# A minibinder for a fungal polysaccharide biosynthesis domain-containing protein

The target is a polysaccharide biosynthesis domain-containing protein from fungi.

Target sequence: MHHAETYFKLISSFDASKLRLTNIDDEILKDFEENFPEIDVLHLDEKHFKTPEAKEKWRVWINKYEKRVNEFNFGSLIRTDARDDYTEQNTMFGVRMQFYAIEIARNKKGLNDAVRKQ

Starting binder: MSLESIILLFFFRNFFREFLPDFVYRAIFDDESSDEELTREFWRLFREFRRNNPEEFRRLLREFLR

All structures and binding outcomes described here come from computational prediction, not from measurement.

## 1. Positions 29 and 38

The first mutant changes the binder's phenylalanine 29 to leucine in helix 2 and leucine 38 to isoleucine in helix 3, and it ranks lower than the starting design. One mutation removes an aromatic ring and the other moves a branch toward the backbone. Neither design docks reliably, so contacts offer no explanation.

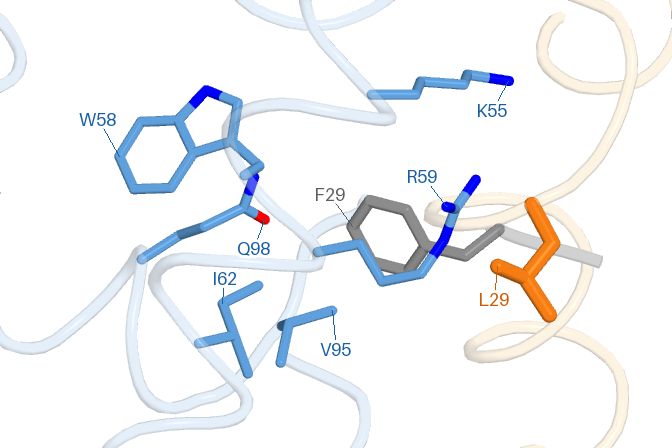
Phenylalanine 29 to leucine near target Lys55, Trp58, Arg59 and Ile62, with the old side chain gray, the new one orange and target residues blue. Each close-up shows one of several predicted models, with close polar atoms joined by dashes; the text counts only contacts that most of the models share.

## 2. Positions 42 and 64

Changing phenylalanine 42 to tryptophan in helix 3 and phenylalanine 64 to methionine in helix 4 gives a poorer predicted binder. One ring grows and another becomes a flexible chain, but the docking stays too uncertain to interpret. The starting design remains the incumbent.

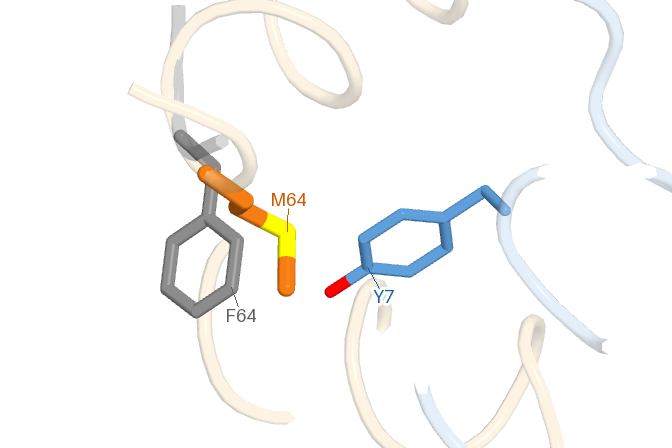
Phenylalanine 64 to methionine near target Tyr7, with the old binder laid onto the new pose.

## 3. Position 32

With glutamate 32 to aspartate, in the loop before helix 3, the mutant ranks higher and becomes the incumbent. The binder now settles into a defined position, although Asp32 makes no consistent contact with the target. The shorter side chain keeps its charge and may suit the turn between helices.

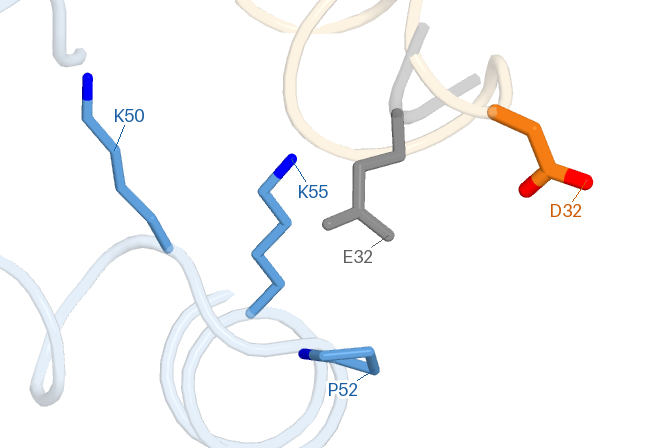
Glutamate 32 to aspartate near target Lys50, Pro52 and Lys55.

## 4. Position 36

Glutamate 36 to arginine, early in helix 3, ranks lower and is dropped. Glu36 has no lasting contact with the target, yet reversing its charge makes the docking uncertain again. Negative charge often stabilizes the start of a helix, so the cost may arise within the binder.

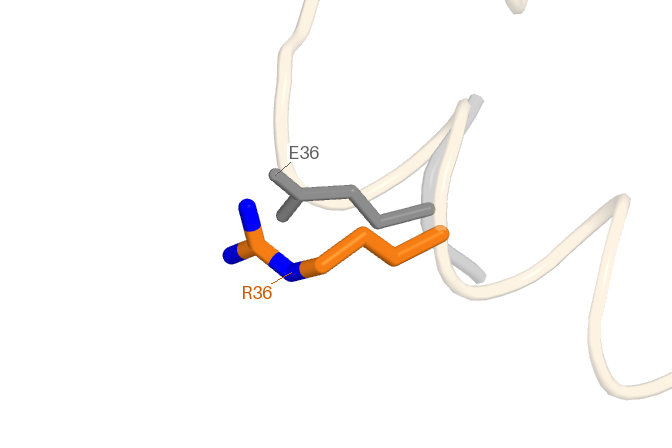
Glutamate 36 to arginine, with no target residue close enough to draw.

## 5. Position 8

Leucine 8 to valine, in helix 1, produces a far better predicted binder, which takes over as incumbent. Leu8 rests against target Leu77, Tyr86 and Thr87, whereas Val8 only grazes the first two. Meanwhile, binder Met1, Ser2 and Arg13 gain contacts with target Ser12, Asp85 and His3, respectively. The smaller side chain probably lets the whole helix seat more closely.

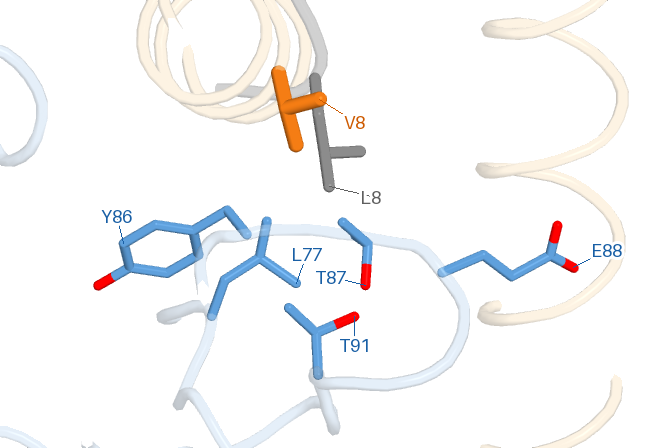
Leucine 8 to valine beside target Leu77, Tyr86 and Thr87.

## 6. Positions 20 and 39

This mutant combines leucine 20 to arginine, in the loop after helix 1, with threonine 39 to tyrosine in helix 3. It ranks higher, and both mutations are kept.

Neither residue at position 20 holds onto the target. Thr39 touches only target Phe93, but Tyr39 lies along Thr91, Met92 and Phe93. It also hydrogen-bonds to the Thr91 side chain and the backbones of Glu88 and Thr91. A ring tipped with a hydroxyl plausibly suits this partly polar surface, though its contribution cannot be separated from that of Arg20.

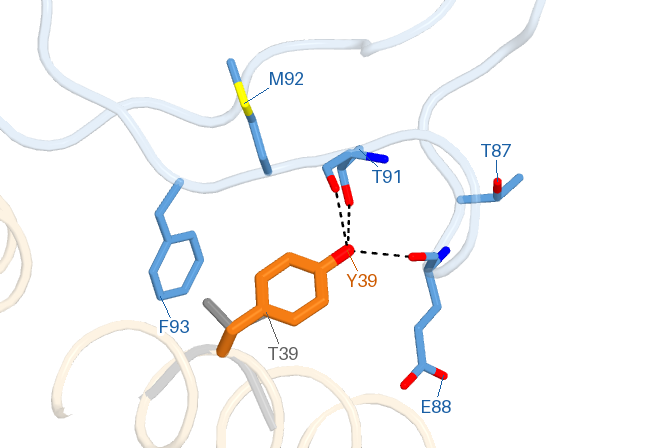
Threonine 39 to tyrosine beside target Glu88, Thr91, Met92 and Phe93.

## 7. Positions 12 and 42

Phenylalanine 12 to glutamine in helix 1, together with phenylalanine 42 to alanine in helix 3, ranks far lower. In the incumbent, both rings press against target Leu77 and Phe93, and Phe12 also covers Gly75 and Ser76. The mutant has no dependable docking. A polar amide and a methyl group probably cannot bury this hydrophobic patch, although either mutation could be responsible.

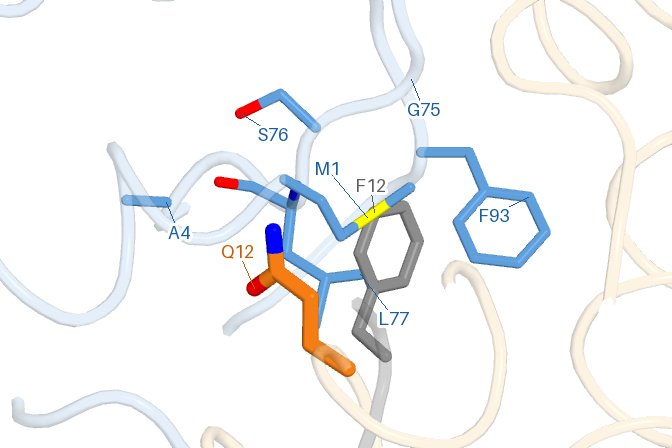
Phenylalanine 12 to glutamine beside target Gly75, Ser76, Leu77 and Phe93.

## 8. Position 34

Serine 34 to alanine, at the start of helix 3, leaves the ranking about level, so the incumbent stays. Neither small side chain engages the target, and the hydroxyl appears dispensable.

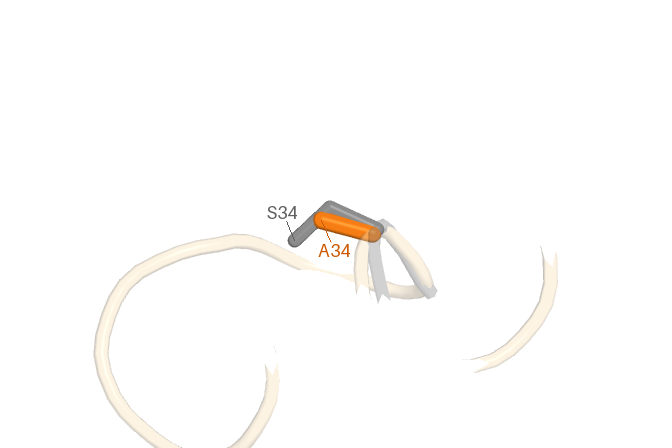
Serine 34 to alanine, with no target residue within drawing range.

## 9. Position 50

Arginine 50 to lysine, late in helix 3, ranks about the same and is not adopted. The exchange preserves a positive charge at a position that makes no regular contact with the target.

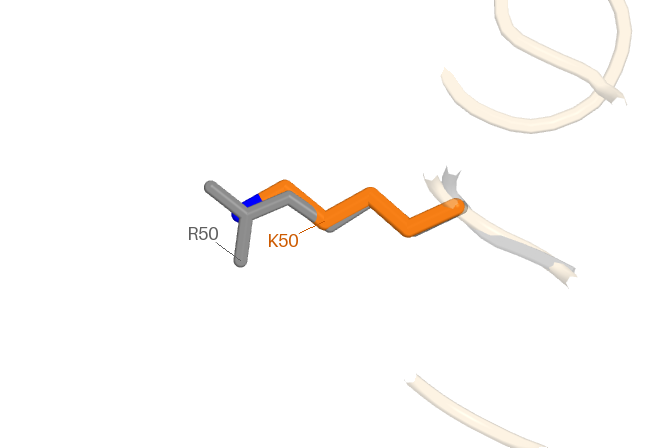
Arginine 50 to lysine, with no target residue near enough to show.

## 10. Position 28

A far poorer predicted binder results from isoleucine 28 to serine in helix 2. Ile28 sits against target Phe93 and Gly94, and its backbone hydrogen-bonds to Lys55. Ser28 merely brushes Lys55, and binder Asp35 loses its salt bridge to that lysine. Binder Pro21 gains a backbone hydrogen bond with target Gly75, which apparently cannot replace the hydrophobic cover of isoleucine.

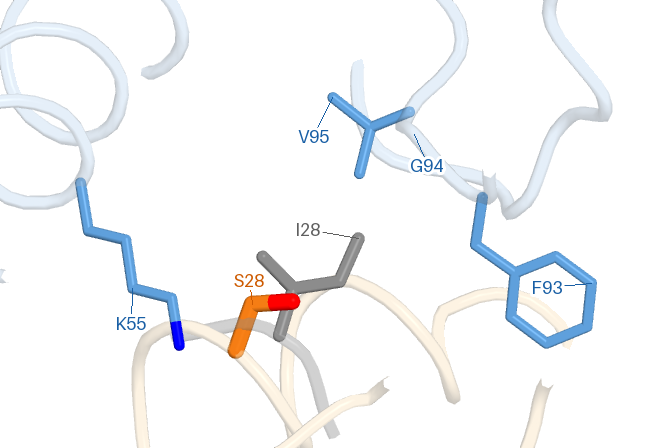
Isoleucine 28 to serine beside target Lys55, Phe93 and Gly94.

## 11. Positions 18 and 19

Glutamate 18 to arginine at the end of helix 1, paired with phenylalanine 19 to arginine in the next loop, leaves the ranking essentially unchanged. Neither position engages the target before or after, though binder Ile28 now also leans on target Lys55. The incumbent stands.

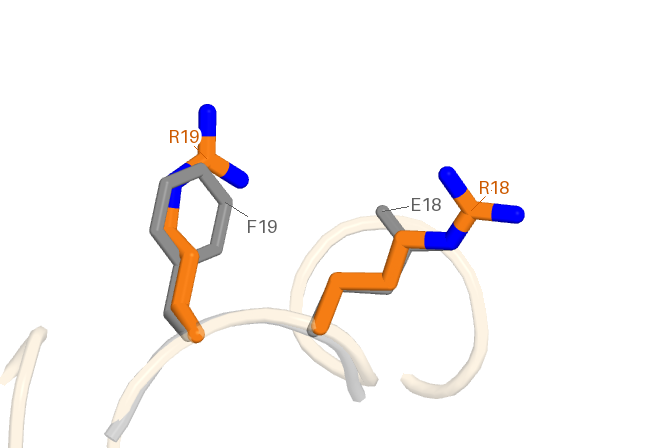
Glutamate 18 to arginine and phenylalanine 19 to arginine, with no target residue close enough to draw.

## 12. Position 8

Valine 8 to leucine restores the original helix 1 residue, and the mutant ranks far lower. Leucine makes fuller contact with target Leu77 and Tyr86, but binder Ser2 loses target Asp85, and binder Ile6 loses target Phe8 and Lys9. Binder Phe10 and Phe64 pick up target Glu5, and Ile28 leans on target Lys55.

Valine is thus favored in two backgrounds and stays. The likely reason is that leucine's extra bulk displaces the start of the helix.

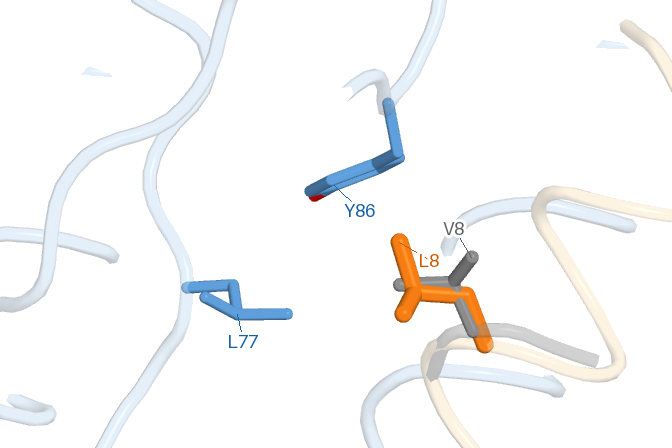
Valine 8 to leucine beside target Leu77 and Tyr86.

## 13. Positions 18 and 50

Glutamate 18 to arginine in helix 1 and arginine 50 to lysine in helix 3 together make a better predicted binder, the new incumbent. Contacts do not explain this, since neither position holds the target. Lys50 alone makes little difference, as does Arg18 paired with Arg19, so the gain cannot be assigned to one mutation.

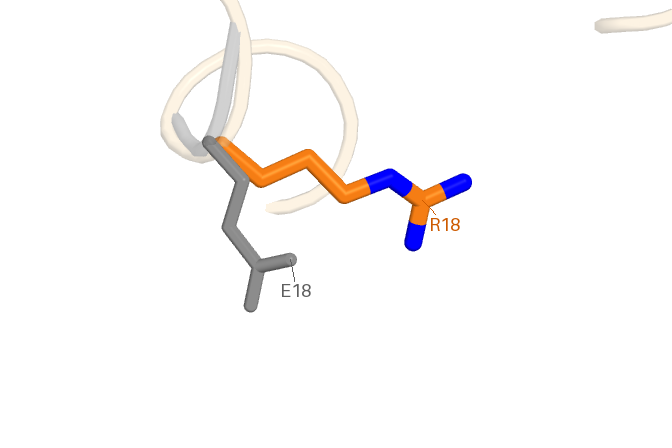
Glutamate 18 to arginine, with no target residue within drawing range.

## 14. Positions 33 and 52

The mutant with serine 33 to aspartate in the loop before helix 3, and asparagine 52 to glutamate at that helix's far end, ranks about level with the incumbent. Neither new acid engages the target. Target Arg59 gains a hydrogen bond to the backbone of binder Phe29 and a salt bridge to binder Asp30, but without clear predicted benefit, and the pair is dropped.

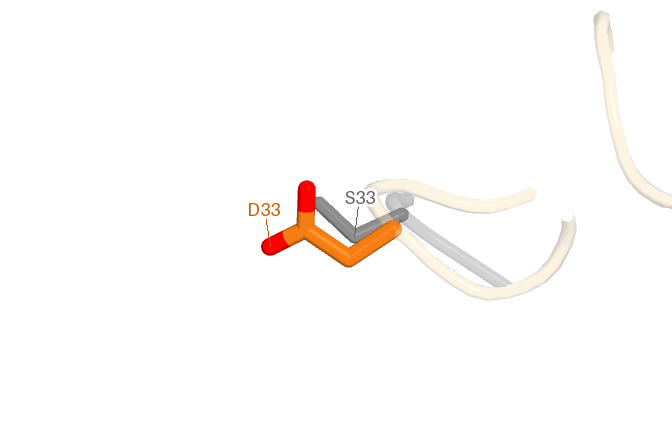
Serine 33 to aspartate, with no target residue near enough to show.

## 15. Positions 29 and 64

Phenylalanine 29 to serine in helix 2, with phenylalanine 64 to methionine in helix 4, ranks far lower. In the incumbent, Phe29 nestles among target Lys55, Trp58, Arg59 and Ile62, while the Phe64 backbone hydrogen-bonds to target Lys9. The mutant no longer docks reliably.

Serine seems too small and polar for that helical surface. However, both positions also change in earlier pairs that rank lower, and neither is tested alone.

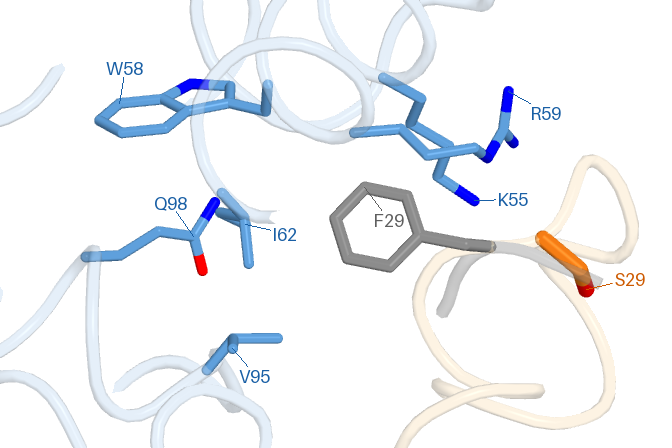
Phenylalanine 29 to serine beside target Lys55, Trp58, Arg59 and Ile62.

## 16. Position 9

Leucine 9 to phenylalanine, in helix 1, is a poorer predicted binder. The ring keeps leucine's contacts with target Ala4, Glu5, Phe8 and Tyr86 but loses Leu77. Binder Ile6 also comes away from target Glu5, Phe8 and Lys9. As at position 8, added bulk seems to disturb the seating of the helix.

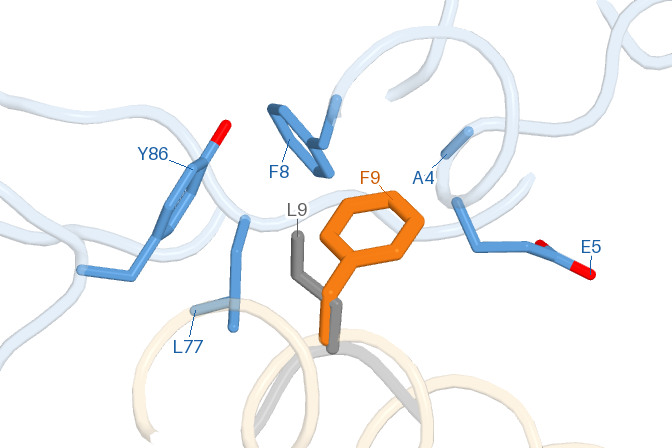
Leucine 9 to phenylalanine among target Ala4, Glu5, Phe8, Leu77 and Tyr86.

## 17. Position 25

With tyrosine 25 to arginine in helix 2, the mutant ranks far lower. Tyr25 hydrogen-bonds to target Asn63 and lies against Asn73 and Val95, whereas arginine keeps only Asn73. Binder Phe29 trades its packing against target Arg59 for a backbone hydrogen bond and gains Val95. Binder Asp35 switches its salt bridge from target Lys55 to Lys50. A flexible, charged chain appears to be a poor substitute for the ring and hydroxyl.

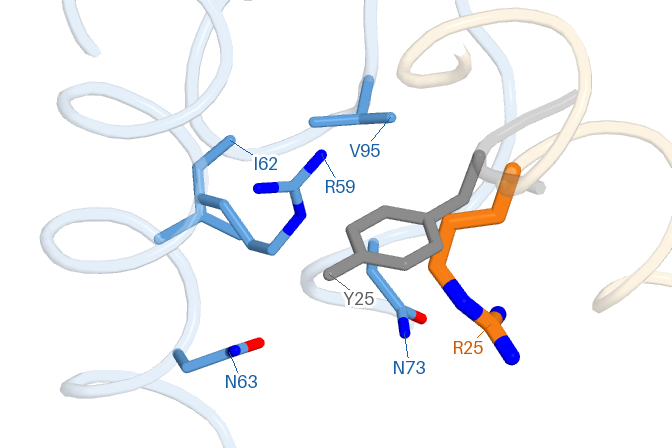
Tyrosine 25 to arginine beside target Asn63, Asn73 and Val95.

## The resulting design

The best design is mutant 13, which carries Val8, Arg18, Arg20, Asp32, Tyr39 and Lys50. It is a far better predicted binder than the start, with a confidently modelled interface.

Final binder: MSLESIIVLFFFRNFFRRFRPDFVYRAIFDDDSSDEELYREFWRLFREFKRNNPEEFRRLLREFLR

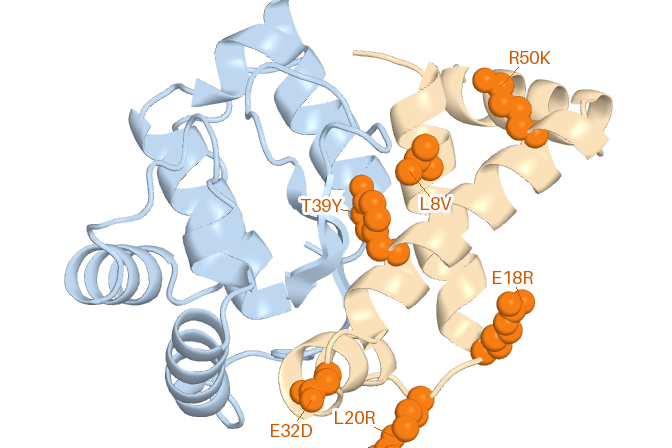
The final complex, with the target pale blue, the binder pale orange and side chains that differ from the start as orange spheres.

## What the target wants

The predictions favor hydrophobic cover over target Leu77 and Phe93. Binder Phe12 and Phe42 touch both, while Phe16, Val24, Ile28 and Leu38 surround Phe93. Binder Phe29 extends the cover to target Trp58 and Ile62. Mutants that put small or polar residues at 28, or at 12, 29 and 42 in paired changes, rank far lower.

Along helix 1, the predictions favor modest aliphatic side chains near target Leu77 and Tyr86: valine at 8 and leucine at 9. Larger residues there are best avoided, even when their own contacts look fuller.

Where the surface turns polar, the favored design uses tyrosine at 25 to reach target Asn63, and at 39 to reach Thr91 and the Glu88 backbone. Binder Arg13, Asp35 and Arg47 form salt bridges with target Glu5, Lys55 and Glu88, respectively, though none is tested directly.

Away from the interface, the predictions favor aspartate at 32 and the Arg18 and Lys50 pair, and they disfavor arginine at 36.